# Substitutions in a nanobody designed against UPF0102 protein ENI65_10930

The starting design is a 124-residue nanobody (VHH) that sits with all three CDRs against a helical face and the C-terminal segment of its target, the UPF0102 protein ENI65_10930 from unclassified Gammaproteobacteria. All structures and binding effects described here are computed, and none has been tested by experiment.

Starting design: QVQLVESGGGLVQAGGSLRLSCAASRRILRIYGAAWFRQAPGKEREFVAKISSAGTRTTYGDSVKGRFTISRDNAEYLVYLQMDSLKPEDTAVYYCAAGPFGPGGTRPDGVSYWGQGTQVTVSS

Target sequence: MDKSEIGQQAEKRACQFLQQKGFMLRQCNYRCKQGEIDLVMQDADVLVFVEVRYRKSEYFGSGAETIDSRKQKKLILSANHYLSTQAKHDHACRFDVVSLSGPLQSCTIDWIPDAFD

Structure prediction before any mutation:
Amino acid sequence: MDKSEIGQQAEKRACQFLQQKGFMLRQCNYRCKQGEIDLVMQDADVLVFVEVRYRKSEYFGSGAETIDSRKQKKLILSANHYLSTQAKHDHACRFDVVSLSGPLQSCTIDWIPDAFD
Amino acid sequence: QVQLVESGGGLVQAGGSLRLSCAASRRILRIYGAAWFRQAPGKEREFVAKISSAGTRTTYGDSVKGRFTISRDNAEYLVYLQMDSLKPEDTAVYYCAAGPFGPGGTRPDGVSYWGQGTQVTVSS
């Protein structure tokens, strides 16, 4: 399975997980010149930008949930671009991380709401 | 450009309390984390507290943990620092800051947006 297929399956699993939590999907794979947002979801009146992470192994522990500062900056800039071009609401926003580990069909999902600071 | 404006500083006796406020020009608090730093004369700017963009995760510097509380009101684009049990060593200019901070980001060189600062003086 190539890298693109793995990423798409991980994103699909993350989206389904969040939809079971009552989230609505607004857009996937949003792209702008600053970067990309894996999933744009809505949890009630909160706009949620989701970074999906996949690890085949769980040996990285807490490091699997960590997004370095450079990646966070790109995601925040991309989200700001989304808001400036797509936003029609004055809703609160947040970033969530969904970390999947292990085999894709039986992966462990670790959902970290409000993961960015 | 985003502007951050602190208020609520002043003179207080040791053991007293102050509440600092930081007002943002709308959009900065919409998707950013927020923080407070402080700087005493002749010292480097020191991390005090930070809060995630939705307000559910907080981090405190060791010297203020248990005495200070950071909070935010995203509907009004406000960030607060409640300072209790104040000590003379808390005397400093307090700065509001906004992200992105990154993982473990408590150093001032990673801050994107600064306020102008508000003076807090704690007398013995």

Numbering is sequential along each chain and follows no antibody scheme. In CDR1, Ile31 and Tyr32 rest on target Ile76. CDR2 surrounds target Asp114 with hydrogen bonds from Ser52 through Thr56, while its Lys50 forms a salt bridge with the target's terminal Asp117. In CDR3, Pro100 lies against target Lys73 and Ile76, Phe101 against Asp117, and Pro103 against Thr66 to Asp68. Each candidate derives from the best design so far, called the parent sequence.

(1) Lys50Arg with Ala54Glu is predicted to be damaging and is not retained. In the parent, Lys50 pairs with target Asp117, and Ala54 lies against target Arg94 and Asp114. The candidate cannot be placed reliably, so its contacts are unknown. Glutamate beside Asp114 may cause charge repulsion, but the two substitutions cannot be judged separately.

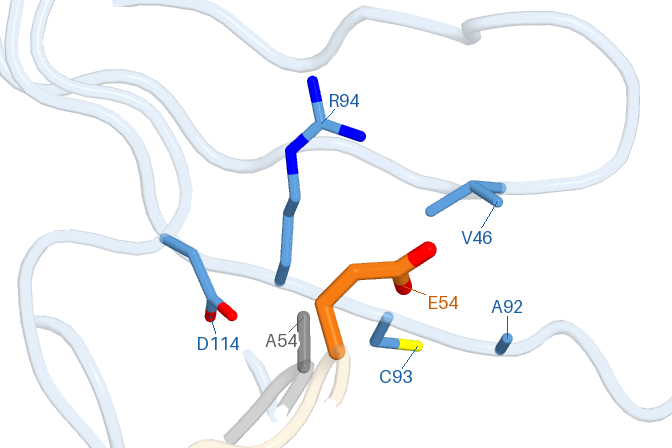
Ala54Glu near target Arg94 and Asp114, with the old side chain in gray, the new one in orange and target residues in blue. Each close-up shows one of several predicted models, with close polar atoms joined by dashes; the text follows the consensus of the predictions, so the two can differ.

(2) Pro100Tyr and Gly102Arg together are predicted to be damaging, leaving the parent unchanged. Pro100 contacts target Lys73 and Ile76, whereas Gly102 only grazes the surface. No dependable binding arrangement emerges for the candidate, perhaps because the larger side chains crowd this part of CDR3.

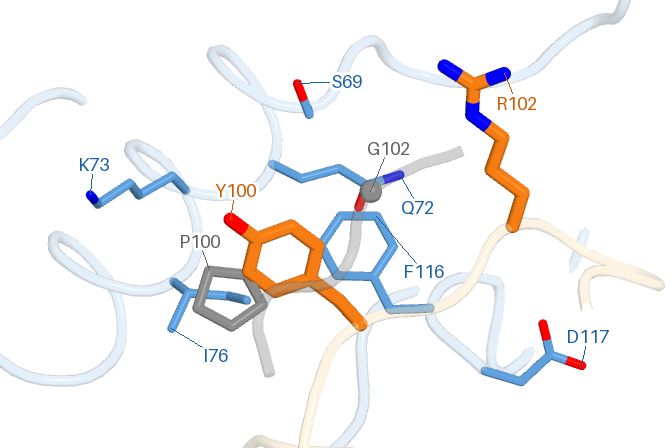
Pro100Tyr and Gly102Arg near target Ser69, Lys73, Ile76 and Asp117.

(3) Ser53Thr is predicted to be strongly advantageous and enters the parent sequence. Serine hydrogen-bonds to target Asp114; threonine bonds through its backbone to both Asp114 and the main chain of Phe116. Elsewhere, binder Arg26 and Arg30 gain salt bridges to target Asp90, and Arg30 bonds to the His91 backbone. The β-branched side chain may steady CDR2 in a shape that seats the whole nanobody better.

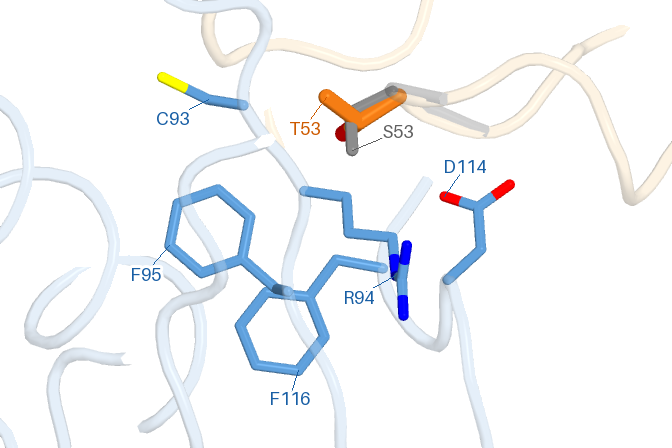
Ser53Thr near target Arg94, Asp114 and Phe116.

(4) For Gly102Val, the predicted effect is damaging, and glycine stays. The main-chain hydrogen bonds from binder residues 101 and 102 to target Asp117 both disappear, and binder Pro103 shifts from target Thr66 to Ser69. Valine makes no lasting contact in return, suggesting that the loop needs glycine's small size or backbone freedom.

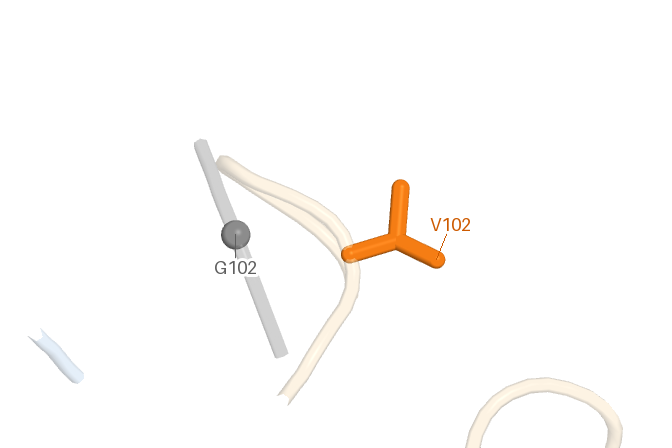
Gly102Val, with the old binder superposed on the new pose and no target residue close enough to be drawn.

(5) Ser112Asp is predicted to be advantageous and is carried forward. Serine at this CDR3 position has no persistent target contact, whereas aspartate lies against target Lys73 and forms a salt bridge with it. Giving that positive charge a partner probably accounts for the gain.

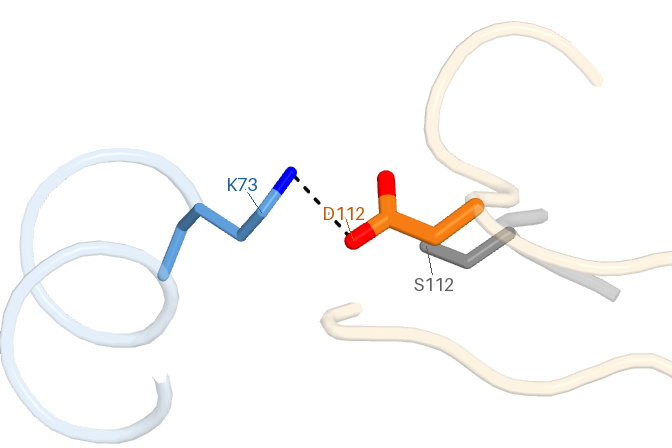
Ser112Asp beside target Lys73.

(6) Pro103Arg has a damaging predicted effect and is set aside. Arginine touches target Thr66 as proline does, but binder Asp112 loses its close packing against target Lys73. The rigid proline ring may help to position the rest of CDR3.

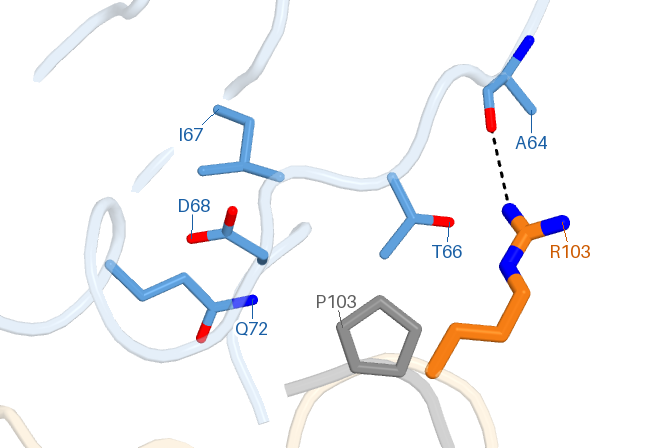
Pro103Arg near target Thr66, Ile67 and Asp68.

(7) Combining Ala54Ile, Pro100Ala and Asp112Ser is predicted to be severely damaging, so the parent stands. Ile54 keeps alanine's contacts, Ala100 no longer reaches target Ile76, and Ser112 gives up the salt bridge to target Lys73. Binder Ile31 also leaves target Cys93, and binder Arg57 loses its bonds to the target backbone. Undoing candidate 5 probably contributes, although it need not explain the whole loss.

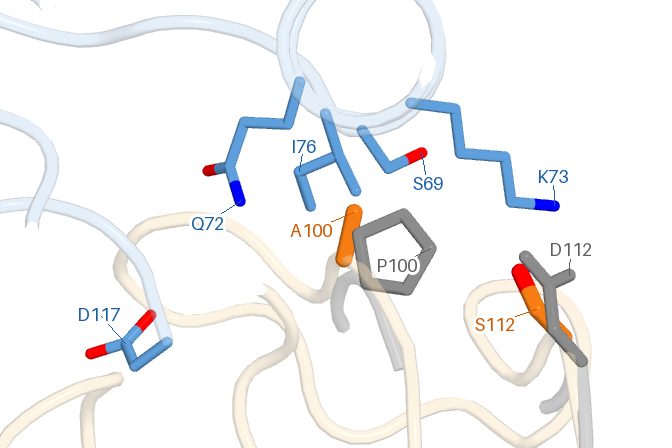
Pro100Ala and Asp112Ser near target Gln72, Lys73 and Ile76.

(8) Gly33Ala with Pro100Ala is predicted to be advantageous, and both join the parent sequence. Ala33 places a methyl group against target Asp117, which glycine scarcely reaches. Ala100 loses target Ile76 but, having the backbone NH that proline lacks, can hydrogen-bond to Ser69. The backbones of binder Gly102 and Asp109 also gain bonds to target Asp117 and Lys73, respectively. Neither substitution is isolated, but Pro100Ala, shared with candidate 7, evidently can belong to an improved design.

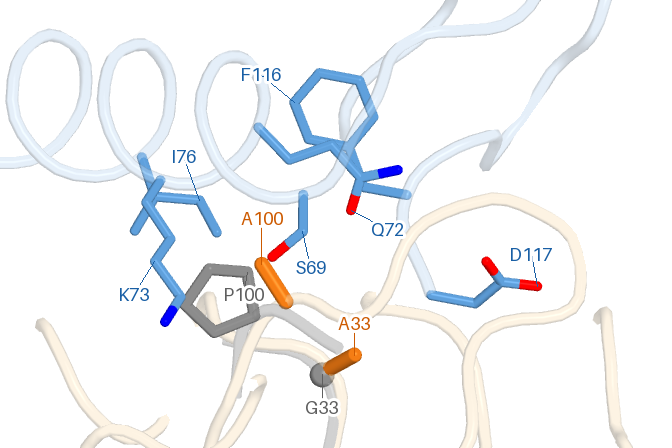
Gly33Ala and Pro100Ala near target Ser69, Lys73 and Asp117.

(9) Ile31Val is predicted to be tolerated, with essentially no change, and the parent is kept. The shorter side chain loses target Asn80 and Cys93 but still meets Ile76 and Phe95, which may be the hydrophobic contacts that matter most here.

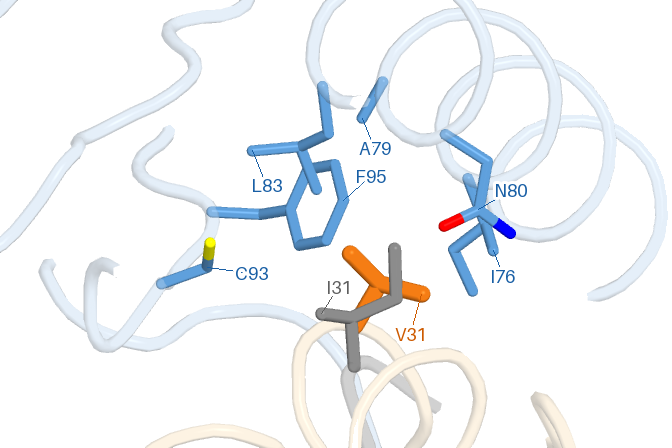
Ile31Val near target Ile76, Asn80, Cys93 and Phe95.

(10) The reversion Thr53Ser is predicted to be damaging, so threonine remains. Serine preserves the main-chain bond to target Phe116 but loses the one to Asp114. As in candidate 3, threonine's extra methyl group appears to help by positioning the backbone.

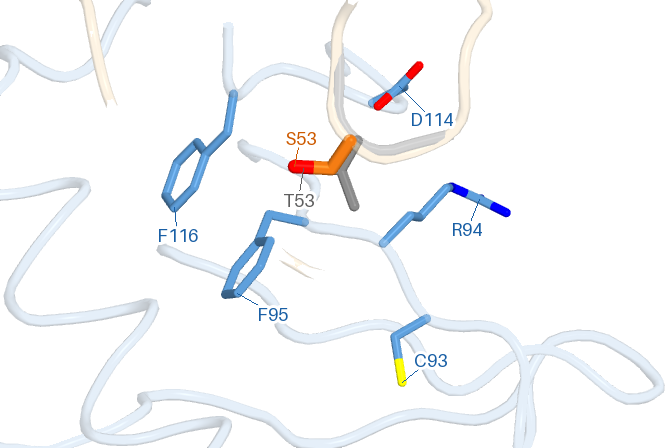
Thr53Ser near target Arg94, Asp114 and Phe116.

(11) Together, Ile28Val, Tyr32Ser and Arg57Asp are predicted to be severely damaging and are discarded. In the parent, Ile28 has no stable target contact, Tyr32 covers target Ile76, and Arg57 bonds to the backbone of target Pro113 and Asp114. The candidate's placement is too uncertain to assign contacts. Plausible causes include losing the aromatic ring and replacing a hydrogen-bond donor with a negative charge near Asp114.

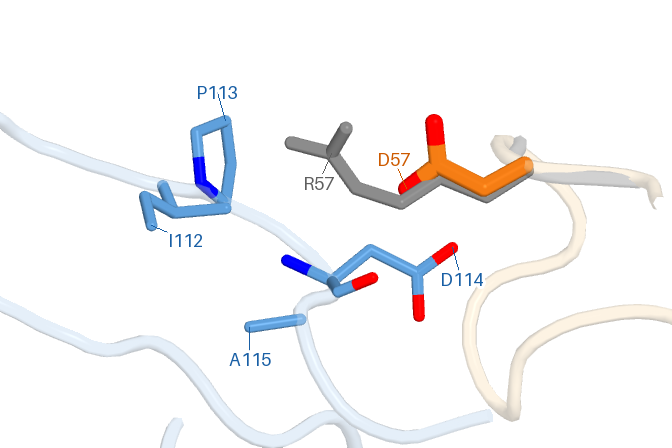
Arg57Asp near target Pro113 and Asp114, with the candidate superposed on the parent's pose.

(12) Gly55Asn is predicted to be damaging and is not adopted. Both residues make the same backbone hydrogen bond to target Asp114, so the contacts do not explain the result. The CDR2 turn may simply form more easily with glycine.

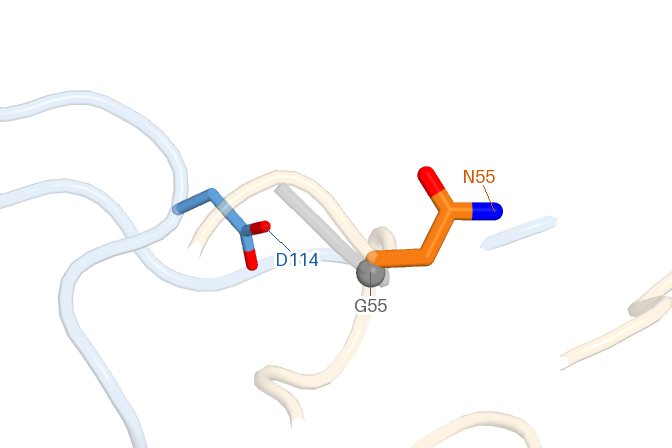
Gly55Asn beside target Asp114.

(13) For Arg27Leu, Tyr32Leu and Ala33Ser, the combined prediction is damaging, and the parent stays. Leu27 gains contact with target Leu83, Leu32 still meets Ile76, and Ser33 adds a hydrogen bond to the Asp117 backbone. However, binder Ala100 and Asp109 lose their backbone bonds to target Ser69 and Lys73. These losses in CDR3 may outweigh the additions in CDR1.

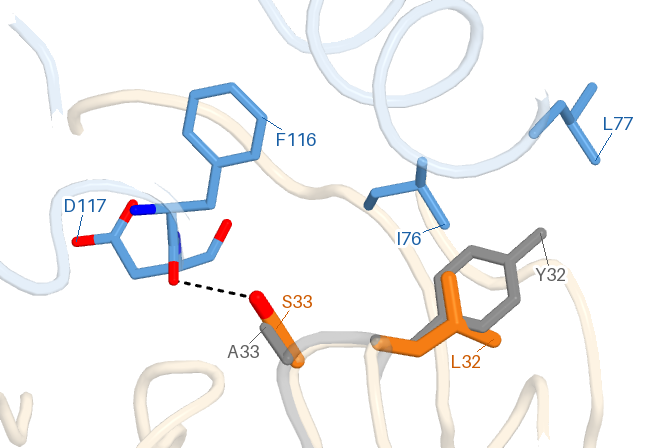
Tyr32Leu and Ala33Ser near target Ile76 and Asp117.

(14) Ile31Val, Arg57Lys and Arg107Ser are jointly predicted to be advantageous, and all pass into the parent sequence. Val31 keeps target Ile76, Cys93 and Phe95 while losing Asn80. Lys57 bonds to the same target backbone positions as arginine, and residue 107 has no lasting contact before or after. The contacts offer no clear explanation; since Ile31Val alone is neutral, the gain presumably involves the other substitutions or the combination.

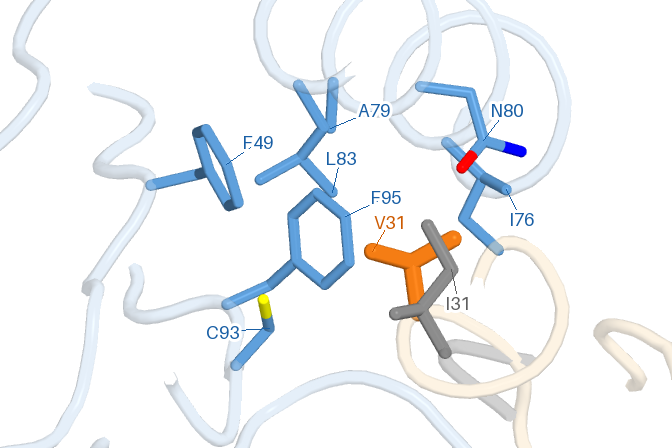
Ile31Val near target Phe49, Ile76, Cys93 and Phe95.

(15) Pairing Arg27Val with Phe101Tyr is predicted to be severely damaging, and neither is kept. Residue 27 makes no stable target contact in either form, and Tyr101 reproduces the packing and main-chain bond of phenylalanine at target Asp117. The loss is unexplained by the contacts and cannot be assigned to either substitution.

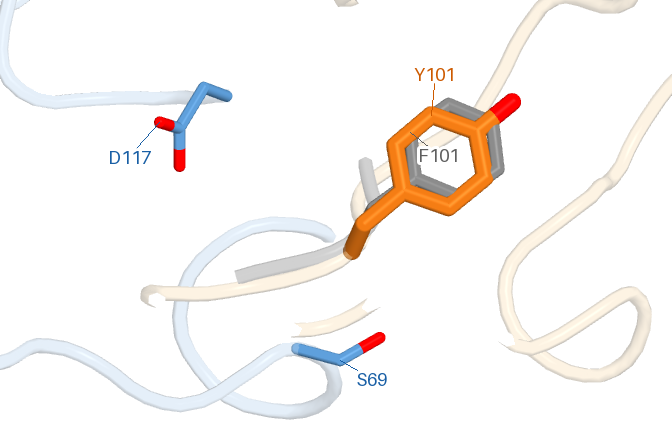
Phe101Tyr near target Ser69 and Asp117.

(16) Arg27Asn, Thr53Val and Gly55His have a damaging predicted effect, leaving the parent in place. Asn27, like arginine, has no steady partner. Val53 keeps threonine's backbone bonds but packs against target Phe95 and Phe116 instead of Arg94, and His55 keeps the bond to target Asp114. Losing Gly55 is a possible cause, given candidate 12, but is not isolated here.

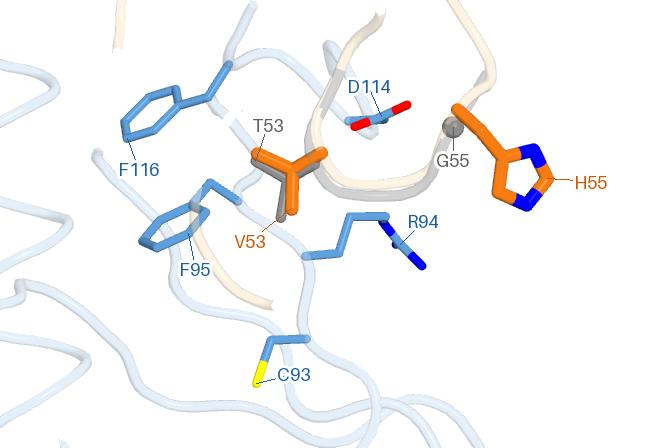
Thr53Val and Gly55His near target Arg94, Phe95, Asp114 and Phe116.

(17) Arg30Ser plus Tyr32Val is predicted to be damaging and is not carried forward. Arg30 lies along target Leu83 and Cys93 and bonds to the His91 backbone, whereas serine only brushes these residues. Val32 likewise hardly reaches target Ile76, on which tyrosine rests. Both replacements appear too short to span the gap.

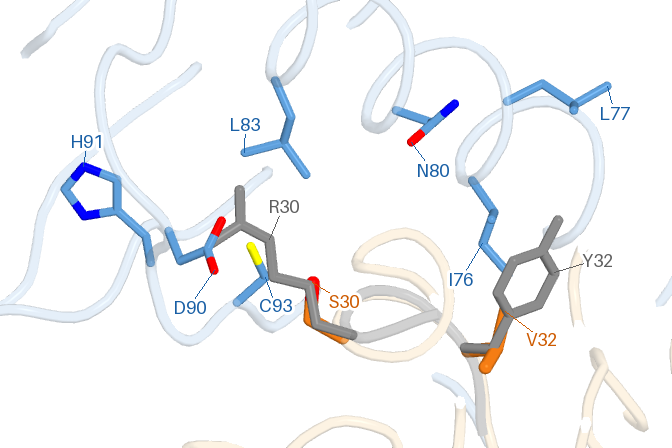
Arg30Ser and Tyr32Val near target Ile76, Leu83, His91 and Cys93.

(18) With Val31Ile and Gly110Ile, the predicted effect is damaging, and the parent is retained. Ile31 exchanges target Cys93 for Asn80. Ile110 only skims target Ser69, and the backbone bonds from binder residues 109 and 110 to target Lys73 are lost. Because isoleucine and valine perform alike at position 31 in candidate 9, Gly110Ile is the likelier cause.

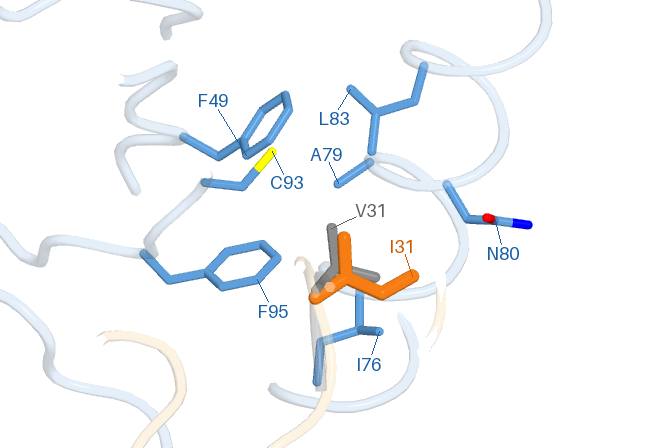
Val31Ile near target Ile76, Asn80, Cys93 and Phe95.

The best design overall is candidate 14, which carries Ile31Val, Gly33Ala, Ser53Thr, Arg57Lys, Pro100Ala, Arg107Ser and Ser112Asp. It is predicted to be far better than the starting design, and its interface is modeled with confidence.

Final sequence: QVQLVESGGGLVQAGGSLRLSCAASRRILRVYAAAWFRQAPGKEREFVAKISTAGTKTTYGDSVKGRFTISRDNAEYLVYLQMDSLKPEDTAVYYCAAGAFGPGGTSPDGVDYWGQGTQVTVSS

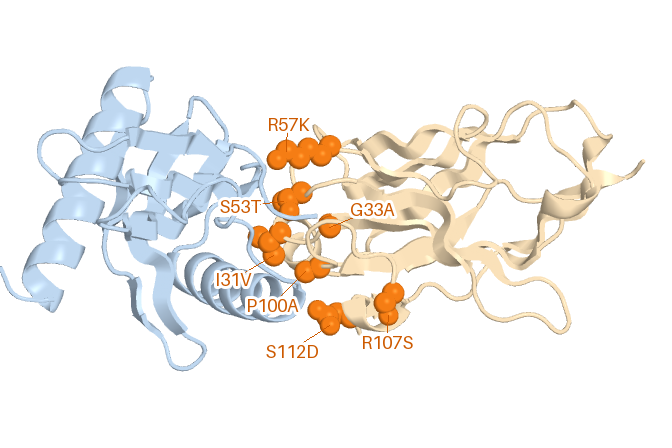
The final complex, with the target in pale blue, the binder in pale orange and side chains that differ from the start as orange spheres.

The predictions favor a binder that grips the target's C-terminal segment largely through hydrogen bonds. Binder residues 52 to 56 surround target Asp114, with threonine preferred to serine at 53 and glycine preferred at 55, while a basic side chain at 57 reaches the adjacent target backbone. Target Asp117 is held by a salt bridge from Lys50, packing from Ala33 and Phe101, and the main chain of Phe101 and Gly102.

On the hydrophobic patch of target Ile76, Leu83, Cys93 and Phe95, the models favor a long arginine at binder position 30, valine or isoleucine at 31, and tyrosine at 32. Target Lys73 is best met by aspartate at 112 and the backbone of residues 109 and 110, with Ala100 alongside and Pro103 resting on target Thr66. The predictions argue against larger residues at binder Gly55 and Gly102, and against arginine at 103. With less certainty, because the substitutions occur in groups, they also disfavor bulk at 110, short side chains at 30 and 32, and acidic residues at 54 or 57 near target Asp114.